Designing a minibinder for a tail fiber assembly protein

The target is a tail fiber assembly protein: MKQIYKYDNEMNYVPYGNMIINDGDNIPEGYTDIPPVNPDGSGMYKPVFDKDKSVWRETATQEYIDSLQPPPPEPSELDILSEKVADIYYMIAIGG

The starting binder is: GEIEEEDVAYQKGNYLLFISIFVYEDEDDGEEKMHLVADLFKKNENGIWEQLPFEIEMFAPDDEEEKDLFLKKALEILKAFQ

The predicted pose of the binder on its target:
């Protein structure tokens, strides 16, 4: 089994559009078996697939990445809420 | 650096937990580290595994205990699906 990763007509990664196929199966159009991860092992925030080179490129700016993060609450409230929220978020899909 | 990948799959009925383990060399300290990603899939009526909108990940676990914690959390989520 292997995971294949979906991209759209603009070559953007389609979150949660992946499939699992058997090894040796043909890869459908709009998919790649190359994972959207950086060479340093980090995940990509805004992956764009380069079909000619068969690689994903990170196109997220630091401004874009910063816009995805919620503002920090007060520290004591954060400690309590983070424990409860983390349990819930593992049940709910979170990209990246 | 080059990335190595190892994959582990756990199936419960029509649900599949697929864990990808990306092994890389950290550019800052030269040590080998892991990036773990757990994805969830459901078998549709045509027998195809389609991704559900769920993903968890862990960057650079310090030891086997942290890796086991990630695995335990991922398996608990699989148990919640029927």
């Amino acid at each position: 089994m292997k995971q294949i990763y979906k991209y759209d007509n603009e070559m953007n990664y389609v979150p949660y559009g992946n499939m699992i196929i058997n090894d040796g199966d043909n890869i459908p159009e709009g998919y790649t078996d190359i994972p959207p991860v950086n060479p340093d092992g980090s995940g990509m925030y805004k992956p764009v697939f380069d079909k000619d080179k068969s690689v994903w490129r990170e196109t997220a700016t630091q401004e874009y990445i910063d816009s995805l993060q919620p503002p920090p609450p007060e520290p004591s409230e954060l400690d309590i809420l983070s424990e409860k929220v983390a349990d819930i978020y593992y049940m709910i899909a979170i990209g990246g | 650096g080059e990335i190595e990948e190892e994959d582990v799959a756990y199936q419960k009925g029509n649900y599949l937990l697929f864990i990808s383990i990306f092994v890389y060399e950290d550019e800052d300290d030269g040590e080998e580290k892991m990036h773990l990603v757990a994805d969830l899939f459901k078998k549709n009526e045509n027998g195809i595994w389609e991704q559900l909108p769920f993903e968890i990940e862990m960057f650079a676990p310090d030891d086997e205990e942290e890796k086991d914690l990630f695995l335990k959390k991922a398996l608990e989520i699989l148990k919640a699906f029927q």

All structures and binding changes described here are computed predictions, not experimental observations.

What does F18L+F41M do to the starting binder? Its F18 lies against target M1, K2, Q3 and I20, while F41, on the next strand, covers target Q3, N18, M19 and I20.

Result: Predicted binding is greatly reduced, and no reliable complex emerges. Both replacements are hydrophobic, so this surface may need the breadth of an aromatic ring.

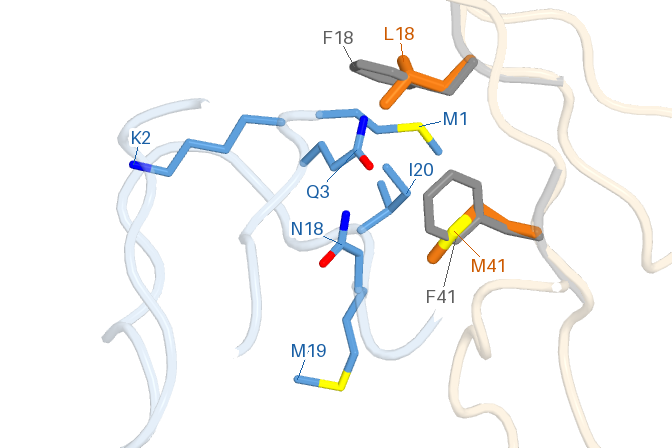
F18L+F41M near target M1, K2, Q3 and N18 to I20, with old side chains gray, new ones orange and target residues blue. These views use one predicted model apiece and draw its polar contacts as dashes; only those that persist from model to model count as bonds in the text.

How does F18Y+L52N fare? It adds a hydroxyl to the F18 ring and makes loop residue L52, which grazes target Y16, polar.

Result: The candidate is predicted to bind worse. The binder shifts, with Y18 keeping the old contacts and hydrogen bonding to the backbone of target M1, and N52 still grazing target Y16. These contacts do not explain the loss.

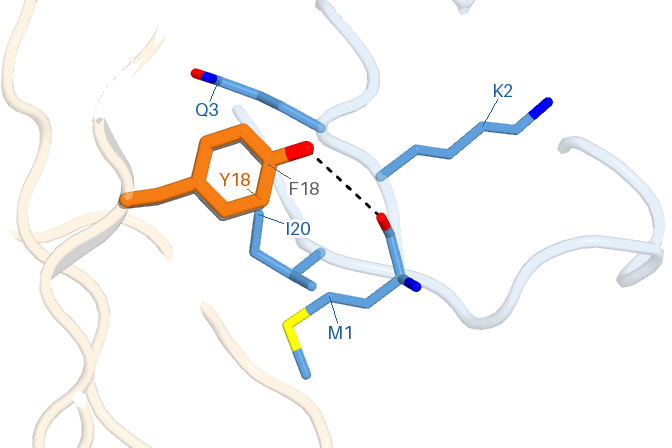
F18Y beside target M1, K2, Q3 and I20.

What follows from L16P+F18K+F59L? Binder L16 shares target M1 and I20 with F18, and F59 rests on target S42.

Result: Predicted affinity decreases sharply, leaving the binder's placement uncertain. Proline may disrupt the strand, and lysine puts a charge where a ring covered nonpolar atoms.

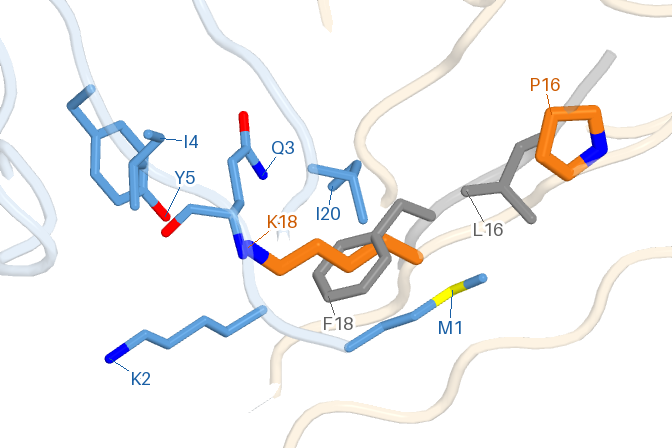
L16P+F18K with target M1 to Y5 and I20.

What about D39Y+E50D+Q51E? Binder D39 hydrogen bonds to target Q3, E50 brushes target N18, and Q51 hydrogen bonds to the backbone of target Y16, G17 and N18.

Result: This candidate ranks far lower and has no dependable pose. Glutamate lacks glutamine's side-chain hydrogen bond donor, and tyrosine may crowd target Q3; either could contribute.

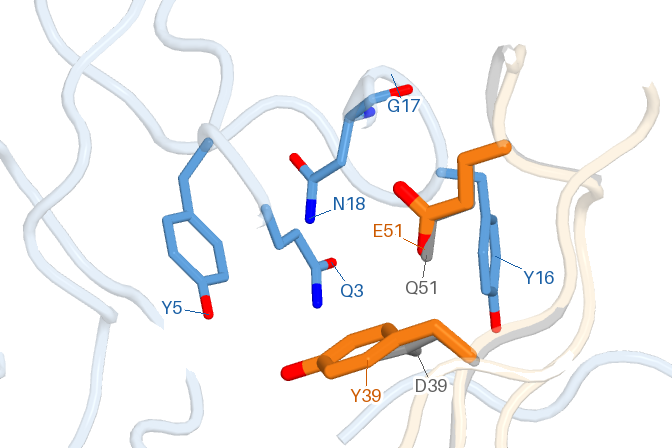
D39Y+Q51E with target Q3, Y5 and Y16 to N18.

How does F18V+F41M compare? It puts a small branched residue and a flexible one in place of the rings that share target Q3 and I20.

Result: It is expected to be a much weaker binder, and its contacts cannot be assigned. Lost aromatic surface is again a plausible cause.

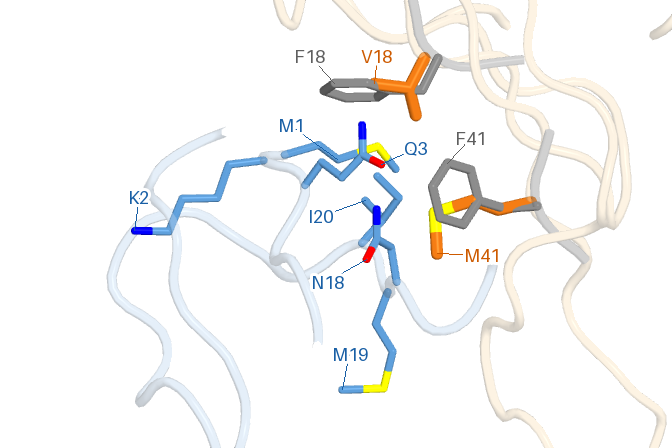
F18V+F41M beside target M1 to Q3 and N18 to I20.

What happens with F41M+I56V? Binder F41 covers target Q3 and N18 to I20, whereas I56 has no lasting target contact.

Result: Predicted binding is strongly reduced, with no trustworthy pose even though F18 remains. F41M is the likelier cause, although I56V could affect the binder's fold.

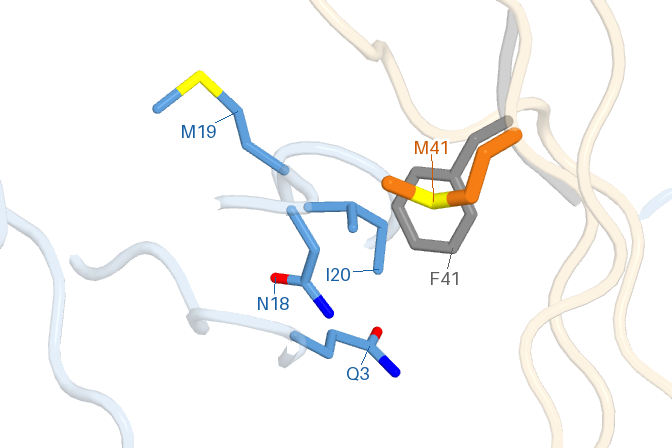
F41M with target Q3, N18, M19 and I20.

What is the effect of G1H+L52R+F54R? Binder G1 and L52 skim target P39 and Y16 respectively, and F54 leans on target M91.

Result: The candidate is predicted to bind far worse and cannot be placed with confidence. Exchanging two nearby hydrophobic residues for arginines may disturb local packing.

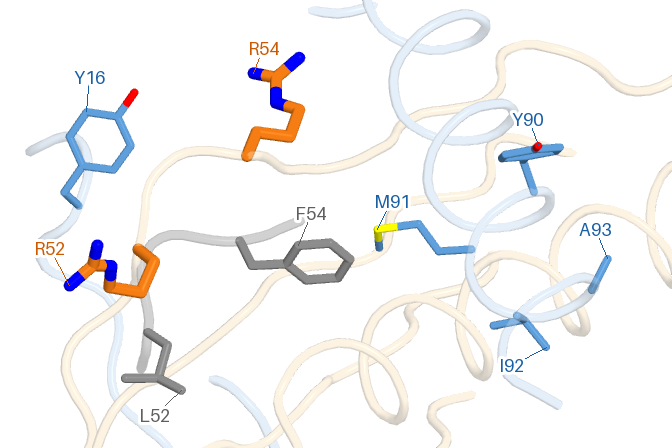
L52R+F54R with target Y16 and Y90 to A93.

Where does G1S+E50L+K73E rank? Binder G1 skims target P39, E50 brushes target N18, and K73, in the helix, has no steady target partner.

Result: Predicted binding is improved, and this replaces the start as the working design. L50 now sits against target M19, S1 and E73 make no persistent contact, and binder H35 loses its packing on target G41. Pairing leucine with nonpolar methionine plausibly explains the gain, though that substitution is not tested alone.

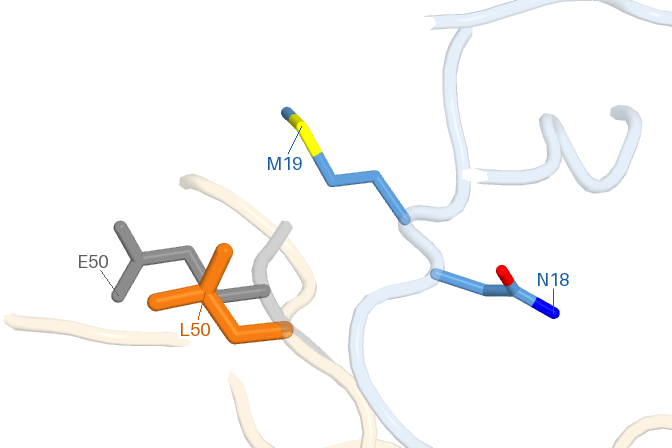
E50L beside target N18 and M19.

What does Y24K+Q51Y do to this working design? Binder Y24 lies over target D40 and G41, and Q51 bonds to the target backbone from Y16 to N18.

Result: Predicted affinity decreases greatly, and no reliable complex is found. Tyrosine probably cannot reproduce glutamine's hydrogen bonds, and losing the Y24 ring may add to the cost.

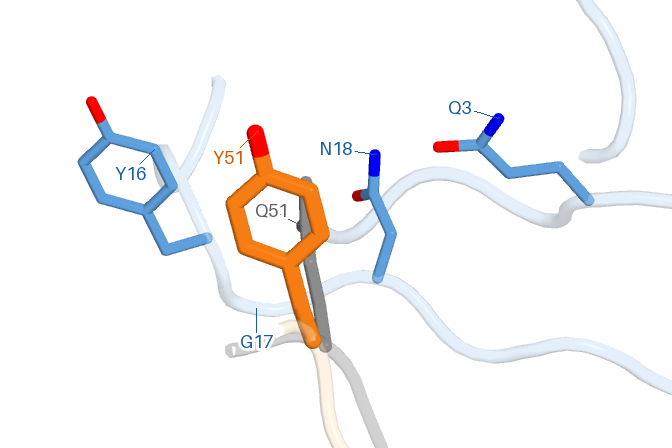
Q51Y with target Q3, Y16, G17 and N18.

How does L52Y+F54S+E76S fare? In the working design, L52 and F54 only graze target Y16, and helix residue E76 has no regular target contact.

Result: It ranks far lower. The binder shifts, Y52 and S54 still graze target Y16, and H35 gains packing on target G41 and S42. The contacts offer no clear reason; the old residues may support the binder's own structure.

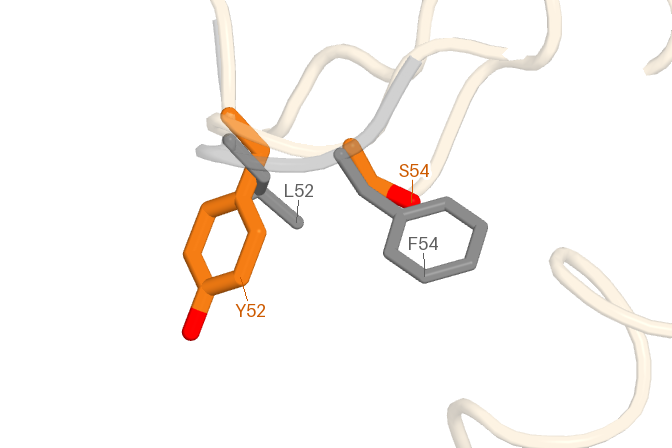
L52Y+F54S, with no target residue close enough to draw.

What comes of I3Y+E76A? Binder I3, in the opening loop, rests on target P39, while E76 has no steady target partner.

Result: Predicted affinity increases, and both substitutions join the working design. In a shifted pose, Y3 lies against target V37, D40 and G41, and binder F22 also reaches target G41. The broader ring may fit this target loop better, although alanine could also help by favoring the binder's helix.

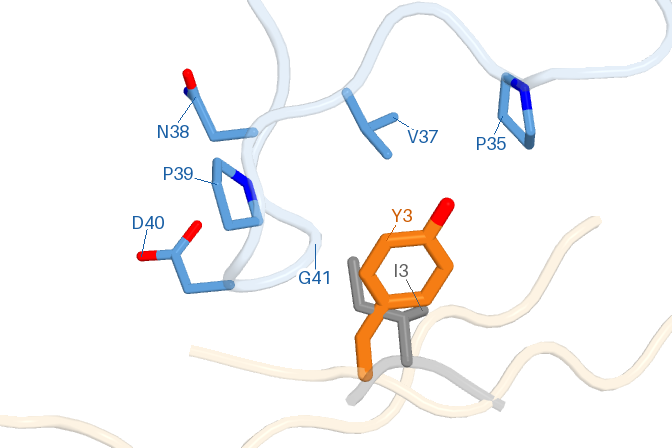
I3Y with target P35 and V37 to G41.

What happens with F22T+F41M+M58H? Binder F22 covers target P35, V37 and G41, F41 covers target Q3 and N18 to I20, and M58 makes no lasting contact.

Result: The candidate is expected to be a far weaker binder, with no credible pose. Removing a ring from each of two target patches probably costs too much packing.

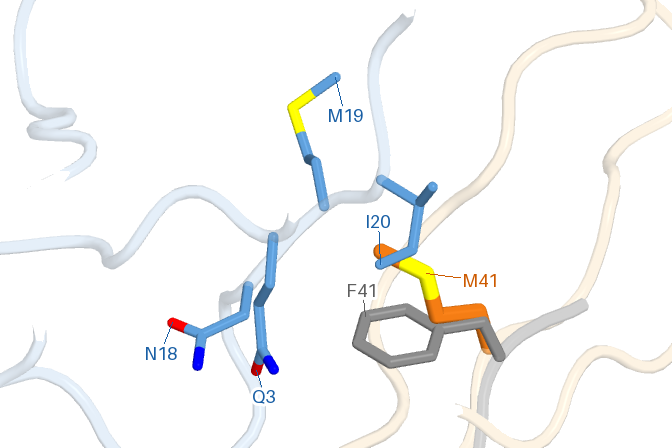
F41M beside target Q3 and N18 to I20.

How does E2W+F18L+A80G compare? Binder E2 skims target P39, F18 covers target M1 to Q3 and I20, and A80 brushes target I88.

Result: Predicted binding is greatly reduced. As the binder moves, W2 meets target P35, V37 and P39 and hydrogen bonds to the backbone of target V37 and N38, while S1 gains a backbone bond to target P39. However, L18 keeps only target Q3, Y3 loses target V37 and G41, F22 loses target G41, and G80 has no steady contact. These losses seem to outweigh the additions.

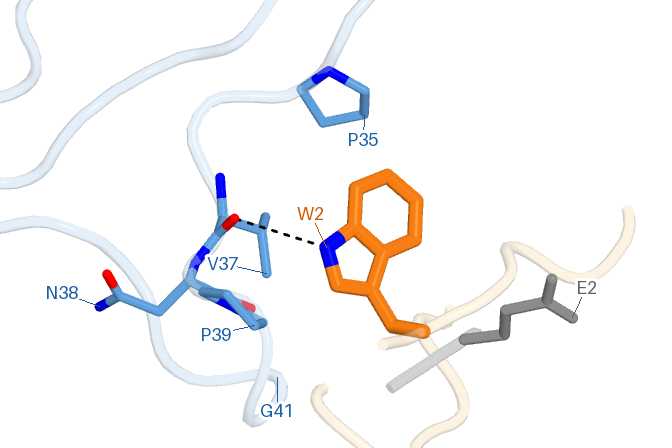
E2W with target P35, V37, N38, P39 and G41.

What is the effect of I48L+E73A+A80V? Binder I48 and A80 lightly touch target M19 and I88 respectively, and E73 has no regular target contact.

Result: Predicted binding is essentially unchanged, so the working design stays. In a shifted pose, L48 settles against target M19, Y3 gains a backbone bond to target P39, and neither A73 nor V80 holds a contact. Perhaps L50 already supplies the useful packing on target M19.

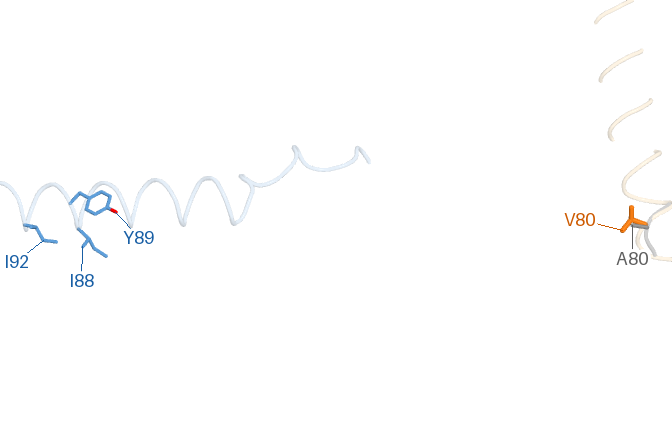
A80V with target I88, Y89 and I92.

What about F41N+E55V+E73Q? Binder F41 spans target Q3 and N18 to I20, E55 grazes target Y16, and E73 has no steady partner.

Result: The candidate is predicted to bind much worse, and its position is unresolved. Small, polar asparagine is probably a poor match for target M19 and I20.

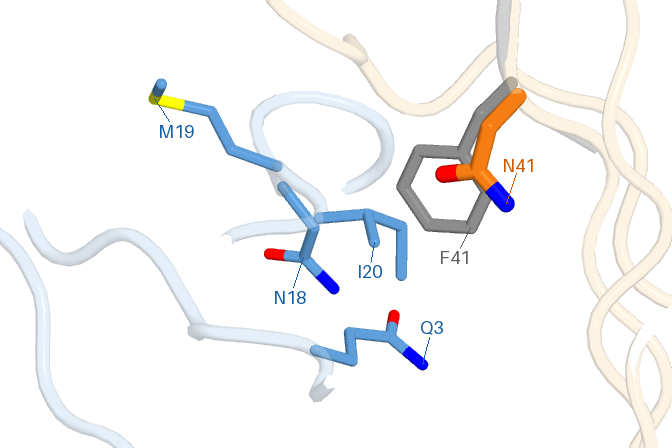
F41N beside target Q3, N18, M19 and I20.

Where does E57R+E73L rank? It reverses the charge of binder E57, which skims target G43, and replaces E73, which makes no lasting contact.

Result: It ranks about level with the working design and is not kept. R57 still skims target G43, and L73 finds no steady partner. A shift lets E2 pack against target P39 and Y3 bond to that residue's backbone. Both substituted positions appear tolerant, perhaps because they are peripheral.

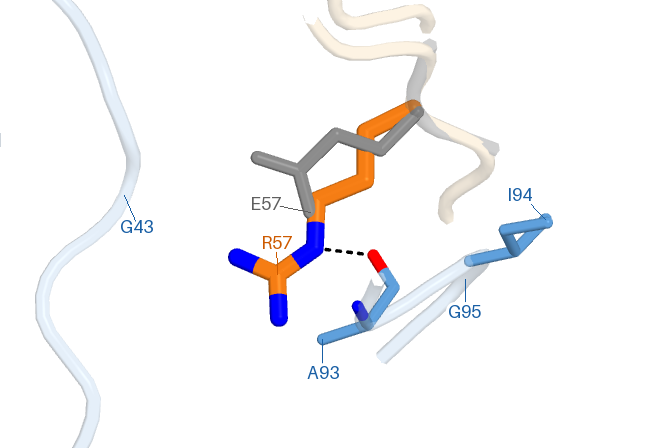
E57R with target G43 and A93 to G95.

What follows from S1N+F41L+M58E? Binder S1 now rests on target P39, F41 spans target Q3 and N18 to I20, and M58 has no regular target contact.

Result: Predicted affinity decreases steeply, without a dependable pose. Every candidate replacing F41, whether with methionine, asparagine or leucine, ranks far lower. This suggests that the ring matters, though other substitutions always accompany its loss.

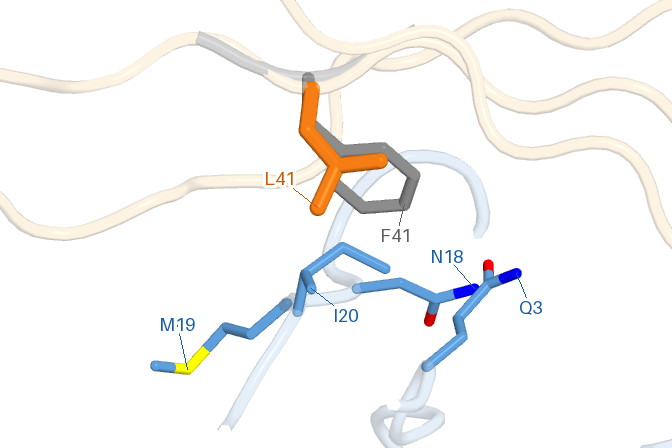
F41L with target Q3 and N18 to I20.

The best design overall carries G1S+I3Y+E50L+K73E+E76A, has a confidently modelled interface, and is predicted to bind far better than the start: SEYEEEDVAYQKGNYLLFISIFVYEDEDDGEEKMHLVADLFKKNENGIWLQLPFEIEMFAPDDEEEKDLFLKEALAILKAFQ

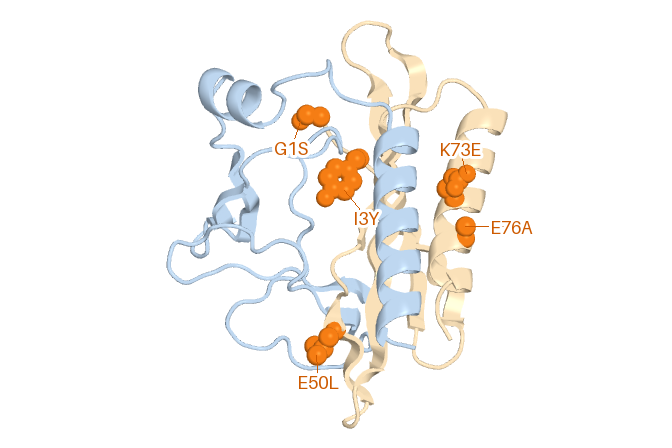
The final complex, with the target pale blue, the binder pale orange and side chains that differ from the start as orange spheres.

What does this target want from a binder? Around target M1 to Q3 and Y16 to I20, the predictions favor phenylalanines at binder positions 18 and 41, flanked by nonpolar L16 and by L50 against target M19. Hydrogen bonds complete this patch: binder Q51 to the backbone of target Y16 to N18, D39 to target Q3, and the W49 backbone to target I20. Along the target loop from P35 to G43, they favor aromatic residues at binder positions 3, 22 and 24, with H35 bonding to the target backbone and F59 against target S42.

The predictions argue against smaller or more polar residues at binder positions 18 and 41, replacing Q51, putting proline in a contacting strand, or making L52 and F54 polar or charged. Because the substitutions come in groups, these preferences remain inferences. They favor adding contacts while keeping the central rings and hydrogen bonds in place.